Nanobody substitutions against large ribosomal subunit protein bL17c

The target is large ribosomal subunit protein bL17c: MNHGISGRKFGRYSGHRKSLLVNLAKELIEHEQIITTVYKAKDIRPVVEKLVTLAKRGDLHSRRRALSFFYNDEVIVSKLFDKLAPRYNQRNGGYLRIIKAGFRKGDCAPIAVIEFVDRDITAKKGRVVPNQVQSNIAE

The starting nanobody, numbered sequentially along its chain: QVQLVESGGGLVQAGGSLRLSCAASGFTFKNEVMYWYRQAPGKEREWVAAISLRGGVTEYADSVKGRFTISRDNAKNTVYLQMNSLKPEDTAVYYCYVLLRGEYWGQGTQVTVSA

Computed backbone of the complex, before any changes:
């Protein structure tokens, strides 16, 4: 417990915090673009980038490690290995970008968009989006 | 009601320049990251550029970096894309985009770059 390196991270990485990071990583993998705080985006970027690199190996050992991280969520792991890994096969890191997006109302937390470079724009659900038919054209 | 209206597209010779505009309404423009995407014939829509709320941070796709500049005028609720040193491979429909609770796209403006 009182090891120097482990001690400085003790209490900062609780089971609750790990669960939040895993859920955030799942959302990012599923939707490929999410809005969160700057701090959460910076925390999750290296985690998800390492998972993409792991998935690029493509072997059973790598898949089992990813399943362990995601608490056996086969849907997310399958997307990671079958869609994301091939997409970034020719890229060495740098799969994600973070763009600062101001502050959340209430607590003024700094907000950012974190997204995959070359994201699949169809990955998001509930995409019924008003179009230019609602535009100020003619109205 | 969120509306995005692009303009400024056209036909230009290789090496030329165009400036695209996107007029936005129906949301608090100054509080949102704004994006440009493009879709070439027969290809998937791809990201081109993004700009932070006050314009202090800009990001570009590798294929356009150094040639394209994204900017915004928060008083006019407008985002711009200055495209210099245009190449035939820049030929595409260019879309303005914003992420709020949902995704919103403009109708796009055609840019054609002849050899």
């Amino acid at each position: 417990m009182n090891h120097g390196i482990s001690g400085r991270k003790f209490g900062r990485y609780s089971g609750h915090r790990k669960s939040l990071l895993v859920n955030l990583a799942k959302e990012l993998i599923e939707h490929e673009q999410i809005i969160t705080t700057v701090y959460k985006a910076k925390d999750i970027r290296p985690v998800v980038e390492k998972l993409v690199t792991l998935a690029k190996r493509g072997d059973l050992h790598s898949r089992r490690r990813a399943l362990s991280f995601f608490y056996n969520d086969e849907v997310i792991v399958s997307k990671l290995f079958d869609k994301l890994a091939p997409r970034y096969n020719q890229r060495n890191g740098g799969y994600l970008r973070i763009i600062k997006a101001g502050f959340r109302k209430g607590d003024c937390a700094p907000i950012a968009v974190i997204e995959f470079v070359d994201r699949d724009i169809t990955a998001k659900k509930g995409r019924v989006v008003p179009n230019q038919v609602q535009s100020n054209i003619a109205e | 009601q969120v509306q995005l209206v692009e303009s400024g597209g056209g036909l230009v010779q290789a090496g030329g320049s165009l400036r695209l505009s996107c007029a936005a309404s129906g949301f608090t423009f100054k509080n949102e990251v704004m994006y440009w995407y493009r879709q070439a014939p027969g290809k998937e829509r791809e990201w081109v550029a993004a700009i932070s709320l006050r314009g202090g941070v800009t990001e570009y796709a590798d294929s356009v970096k150094g040639r394209f500049t994204i900017s915004r005028d928060n008083a006019k609720n407008t985002v711009y894309l200055q495209m210099n040193s245009l190449k035939p491979e820049d030929t595409a429909v260019y879309y303005c985009y914003v992420l709020l609770r949902g995704e919103y796209w403009g109708q796009g403006t055609q840019v054609t770059v002849s050899a």

None of these binders has been made or assayed, so every structure and binding effect is a prediction.

1. The first mutant is V57T+L100K, in the binder's CDR2 and CDR3. The starting design cannot be placed reliably on the target, so the old contacts are unknown. Computed binding goes up, and this mutant becomes the running best. T57 has no stable partner and K100 only grazes target I35, so the contacts do not explain the gain.

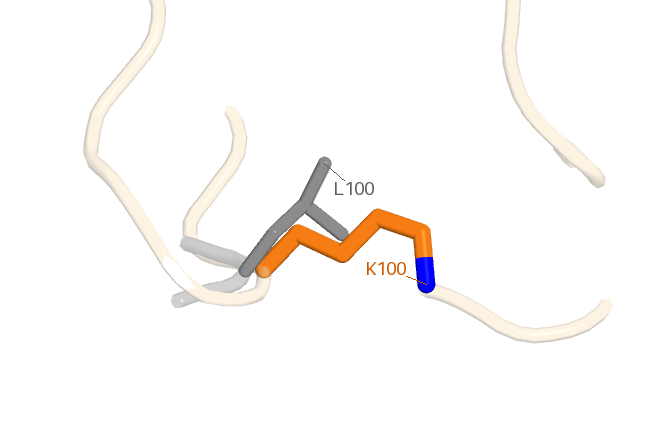
L100K, with the old side chain gray and the new one orange; target residues, blue in these close-ups, are too distant to appear here. These views use one predicted model apiece and draw its polar contacts as dashes; some don't hold up in repeat predictions, and the text doesn't count them.

2. L53R+E59Y changes CDR2, where L53 rests on target A101 and E59 on target R97. Computed binding goes down sharply, and the pair is dropped. No dependable pose remains. Arginine may be too long for the site at A101, and tyrosine gives up a negative charge beside R97.

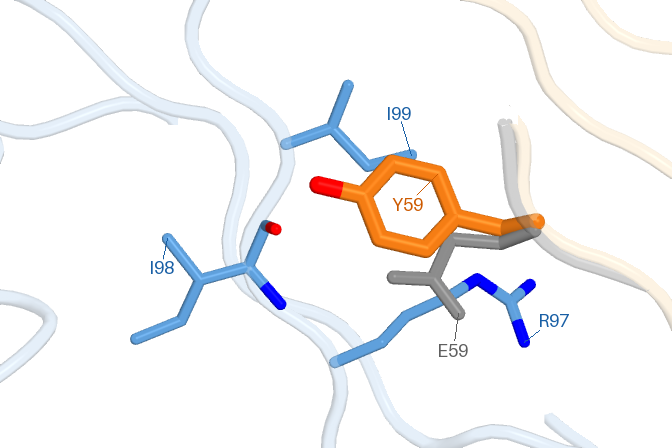
E59Y laid onto the earlier pose, with target R97, I98 and I99.

3. F29I+R54N replaces a CDR1 and a CDR2 residue, neither in lasting contact with the target. The pair is predicted to be helpful and joins the running best. The binder shifts, yet neither new residue gains a steady partner. Any effect is probably indirect, perhaps through loop shape.

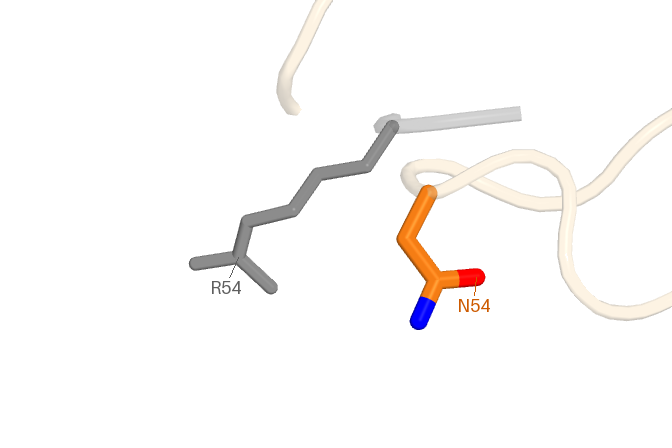
R54N, with no target residue near enough to draw.

4. S52L+L53V alters neighbours in CDR2: S52 brushes target I99 and K100, and L53 lies against A101 and G102. The mutant is predicted to be very harmful and is set aside. It has no reliable placement, possibly because a bulkier residue at 52 or a beta-branched one at 53 fits poorly along this target strand.

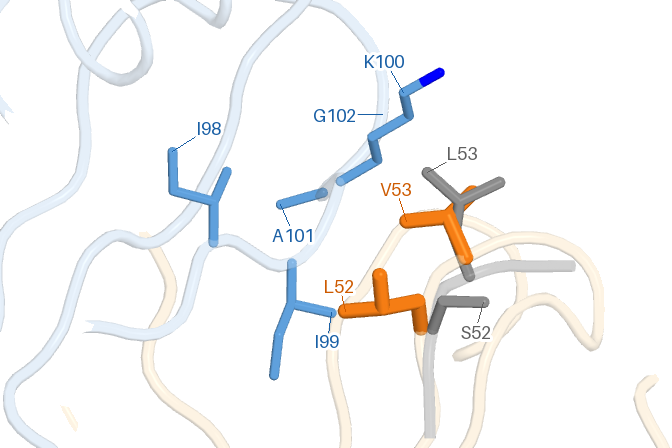
S52L+L53V overlaid on the earlier pose, beside target I98 to G102.

5. N31D+L53A changes N31 in CDR1, which lightly touches target A101, and L53, which sits against A101 and G102. Computed binding goes up substantially, and both substitutions enter the running best. In a shifted pose, D31 lies against target G102 and forms a backbone-to-backbone hydrogen bond with it. A53 makes the same kind of bond to K100 and rests on A101. Binder V33 also gains contact with target V113, and binder Y35 a hydrogen bond to target Q33. The small alanine plausibly lets the backbones approach, though the credit cannot be divided between the substitutions.

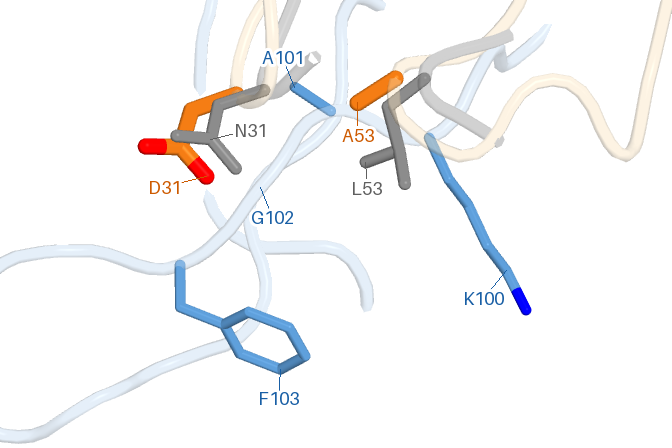
N31D+L53A with target K100, A101, G102 and F103.

6. In A50I+E103W, the old CDR2 alanine grazes target I99, while the CDR3 glutamate forms a salt bridge with target R119 and leans on K124. Computed binding goes down steeply, so the running best stands. I50 presses on I99, W103 lies along target K124, K125 and G126, and binder E59 gains a salt bridge to target R97. These additions may fail to repay the loss of an acid in a basic patch.

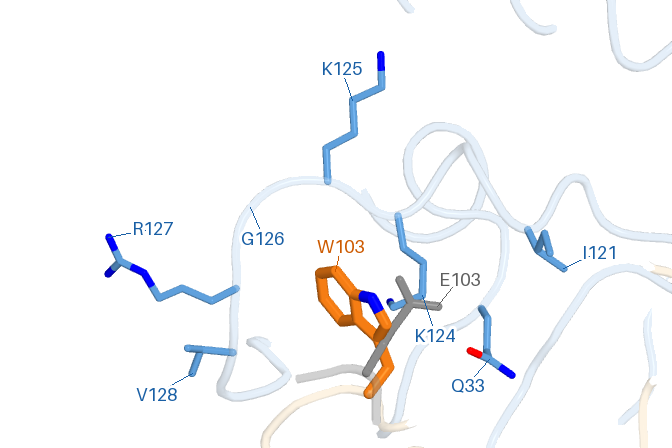
E103W with target Q33, I121 and K124 to V128.

7. I51W+E59W puts tryptophans into CDR2, where I51 skims target I99 and E59 skims R97 and I99. This is predicted to be harmful and is not kept. W59 settles on R97 and I99, and binder Y35 reaches I99, but W51 finds no stable partner. The binder moves, separating its D31 from target G102 and its V33 from target V113. The added bulk probably displaces it from the closer fit.

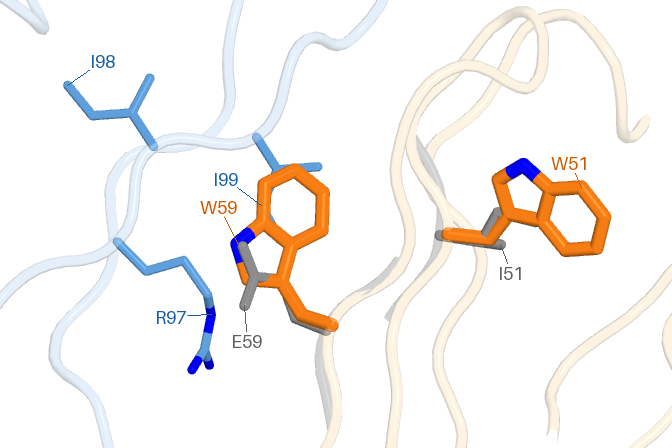
I51W+E59W beside target R97, I98 and I99.

8. S52V+E59Y also replaces lightly engaged residues, S52 near target I99 and K100, and E59 near R97 and I99. Computed binding goes down a long way, and neither substitution is retained. V52 still only brushes the strand, while Y59 rests on I99. Binder D31 again loses target G102, and binder V33 loses V113, suggesting that larger side chains here cost more useful contacts nearby.

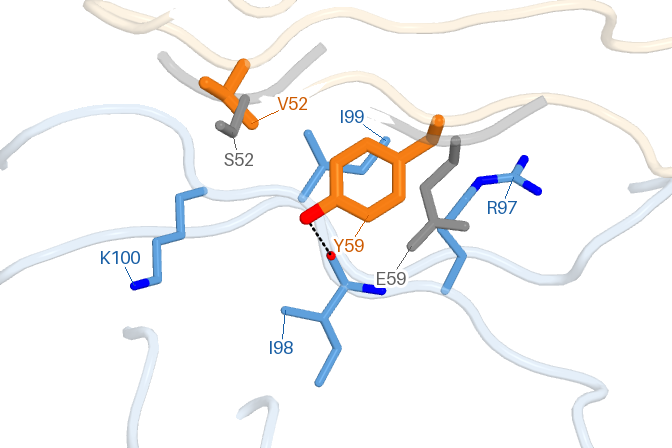
S52V+E59Y with target R97 to K100.

9. Y97N+K100Y changes CDR3. Binder Y97 lies on target Q33 and hydrogen-bonds to Q33 and R119, whereas binder K100 just reaches target I35. The pair is predicted to be harmful and is discarded. With the pose shifted, N97 only grazes R119 and Y100 has no lasting contact. Asparagine is probably too short to stand in for tyrosine.

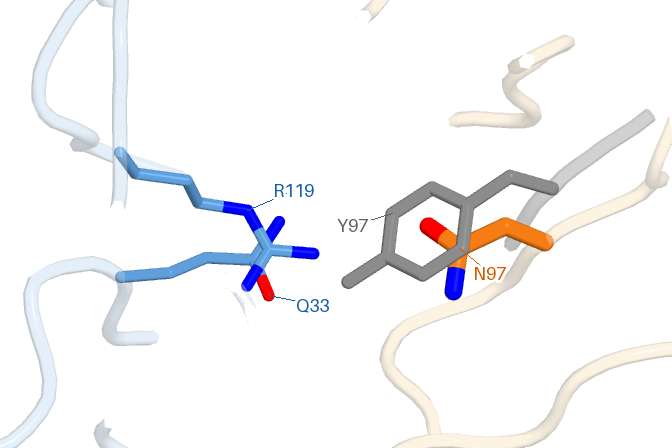
Y97N with target Q33 and R119.

10. Y35P+I51V replaces Y35 in CDR1, which hydrogen-bonds to target Q33 and E115 and rests on the latter, and I51, which brushes I99. Computed binding goes down heavily, leaving the running best unchanged. No trustworthy pose emerges. Proline cannot supply tyrosine's side-chain hydrogen bonds and may distort the binder's strand, though I51V could contribute.

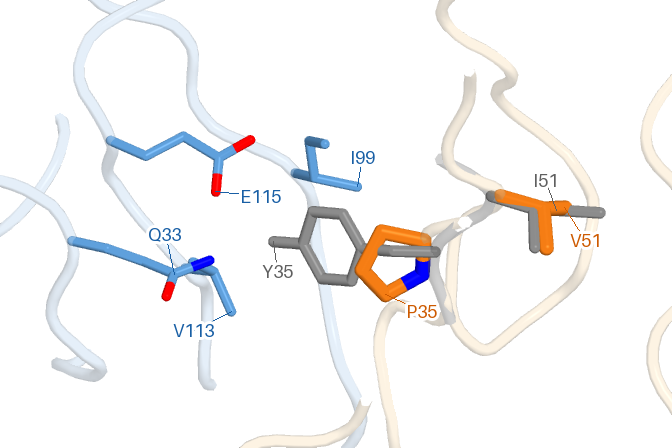
Y35P+I51V laid onto the earlier pose, with target Q33, I99, V113 and E115.

11. V33L+E103D makes two conservative changes. Binder V33 nestles among target I99, A101 and V113, and E103 pairs with R119 while touching K124. The mutant is predicted to be strongly harmful and is dropped. L33 keeps the same partners, and D103 forms its salt bridge with K124 instead. The binder shifts, however, breaking the backbone bonds from D31 and A53 to target G102 and K100. The longer leucine may prop the chains apart.

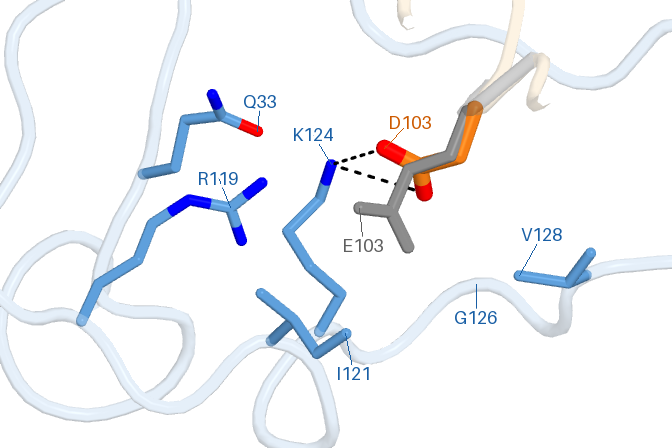
E103D among target residues including R119, I121 and K124.

12. A53L+K100L restores two starting leucines. Binder A53 bonds to the backbone of target K100 and touches A101, while the binder's own K100 grazes I35. Computed binding goes down markedly, so the running best holds. L53 lies on A101 and G102 in a shifted pose, but neither it nor D31 makes the earlier backbone bond. L100 still only grazes I35. This supports the idea that position 53 needs to be small, without isolating it.

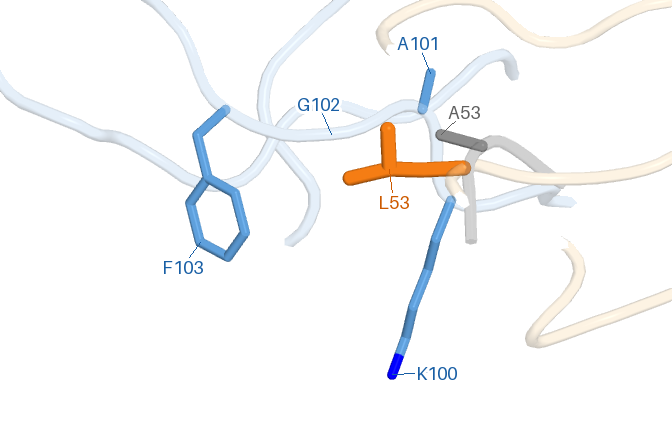
A53L beside target K100 to F103.

13. D31T+E103D alters D31, which contacts target G102 and bonds to its backbone, and E103, the partner of R119 and K124. The pair is predicted to be harmless but brings no clear gain, and is not carried forward. T31 keeps the backbone bond, which needs no particular side-chain group, and D103 forms a salt bridge with K124. Since E103D is tolerated here, V33L is the likelier cause of the loss in mutant 11.

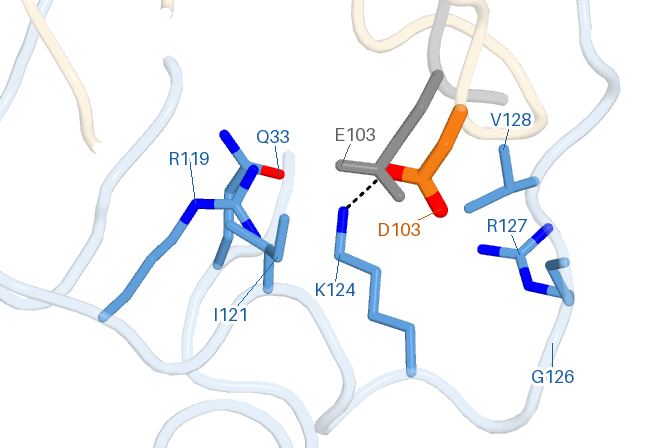
E103D with nearby target residues, including Q33, R119 and K124.

14. D31S+Y35F changes CDR1, where D31 bonds to target G102, and Y35 to Q33 and E115. Computed binding goes down greatly, and the mutant is rejected. It cannot be positioned with confidence. Phenylalanine keeps the ring but lacks the hydrogen-bonding hydroxyl, a likely cause, although serine's share is unknown.

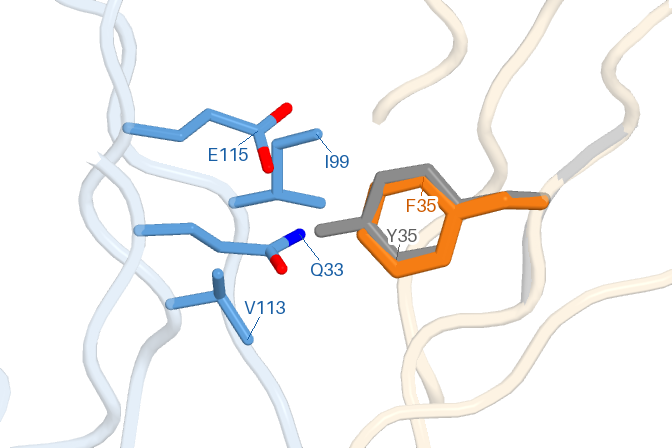
Y35F overlaid on the earlier pose, with target Q33, I99, V113 and E115.

15. V33L+L99S replaces V33, set against target I99, A101 and V113, and L99 in CDR3, set against Q33, I35 and K124. The combination is predicted to be very harmful and is not adopted. S99 hydrogen-bonds to Q33 and K124, L33 keeps valine's partners, and binder E59 settles on I99. As in mutant 11, the pose moves and binder D31 and A53 lose their backbone bonds. The repetition points to crowding by L33, perhaps compounded by lost hydrophobic contact at binder position 99.

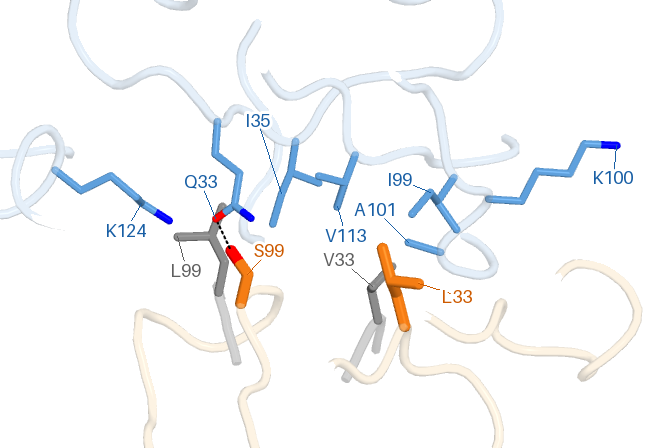
V33L+L99S with target residues including Q33, I35, I99, A101, V113 and K124.

16. L99F+E103G acts on CDR3, where L99 touches target Q33, I35 and K124, and E103 engages R119 and K124. Computed binding goes down sharply, and the running best stays. In a shifted pose, F99 spreads over target Q33, I34, I35 and V113, while G103 holds no steady contact. The larger ring apparently cannot offset the missing salt bridge, and may itself move the binder.

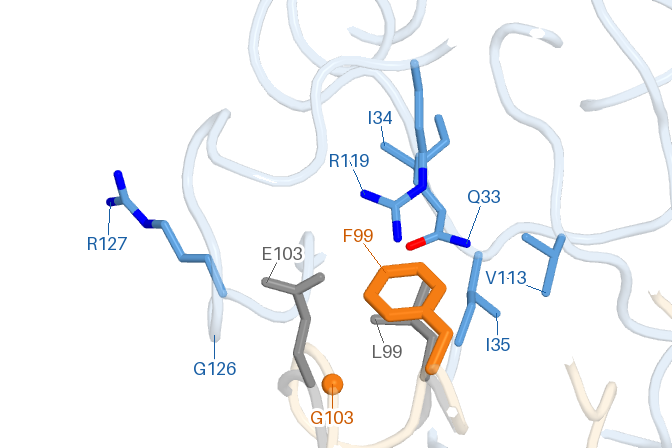
L99F+E103G with target residues including Q33, I34, I35, V113 and R119.

17. D31I+Y35F revisits D31, bonded to the backbone of target G102, and Y35, bonded to Q33 and E115. It is predicted to be highly harmful and is dropped. As in mutant 14, no reliable pose is found. The shared loss of the tyrosine hydroxyl is the simplest explanation, though both mutants also change position 31.

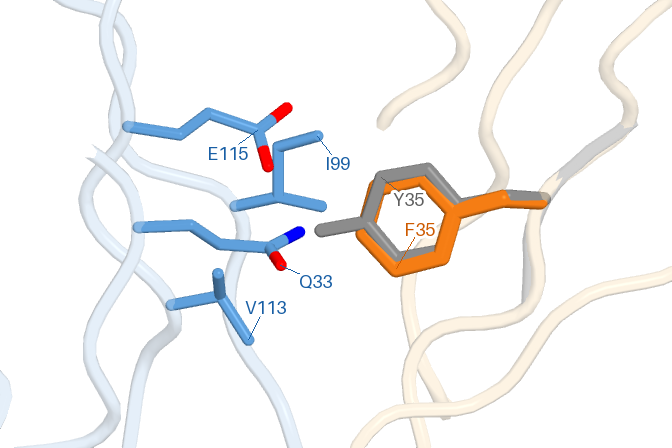
Y35F placed on the earlier pose, near target Q33, I99, V113 and E115.

18. V33Y+Y35R replaces the valine lying on target I99, A101 and V113 and the tyrosine bonded to Q33 and E115. Computed binding goes down by a wide margin, and neither is kept. The binder has no dependable placement. Tyrosine probably overfills a site where even leucine seems too large, and arginine does not rescue the pair despite its potential to attract E115.

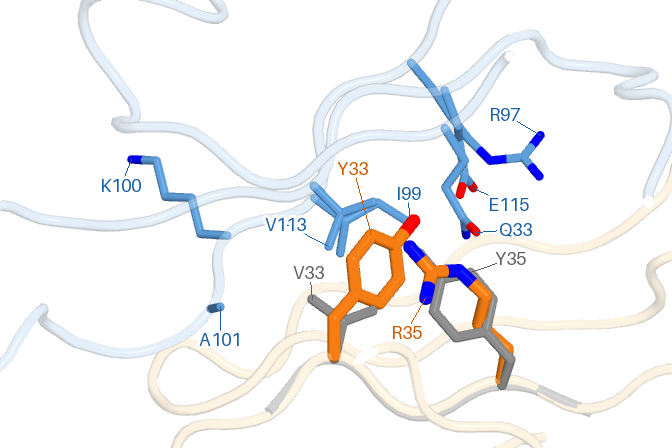
V33Y+Y35R laid onto the earlier pose, with target residues including Q33, I99, A101, V113 and E115.

The best design overall is mutant 5, carrying F29I+N31D+L53A+R54N+V57T+L100K. Its computed binding is far above that of the start, and its interface is predicted with confidence.

Its sequence is: QVQLVESGGGLVQAGGSLRLSCAASGFTIKDEVMYWYRQAPGKEREWVAAISANGGTTEYADSVKGRFTISRDNAKNTVYLQMNSLKPEDTAVYYCYVLKRGEYWGQGTQVTVSA

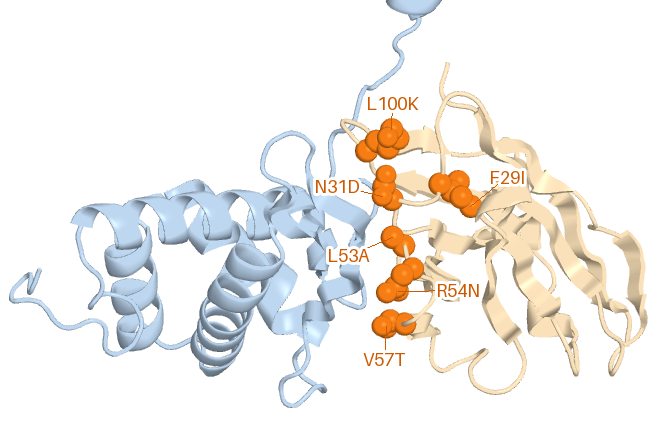
The final complex, with the target pale blue, the binder pale orange and the side chains that differ from the start as orange spheres.

The predictions favor a binder whose backbone comes close to the target strand at K100 to G102, hydrogen-bonding from positions 53 and 31. That fit goes with a small alanine at 53 and a compact valine at 33, facing target I99, A101 and V113. Aspartate suits position 31, and threonine appears tolerated.

They also favor tyrosines at binder 35 and 97, for hydrogen bonds to the polar patch of target Q33, E115 and R119. Leucine suits position 99, against target I35, and an acid suits 103, near target R119 and K124. The unvaried framework contributes too: binder Y37, R45 and W105 gather around target I121, Y37 bonds to R119, and W47 rests on R97.

Although every substitution comes as one of a pair, the predictions argue against enlarging binder positions 33 or 50 to 53, placing aromatic rings at 59, replacing the tyrosine at 35 or 97, or removing the charge at 103. Every mutant that loses the backbone bond to target G102 has lower computed binding, whatever side-chain contacts it adds.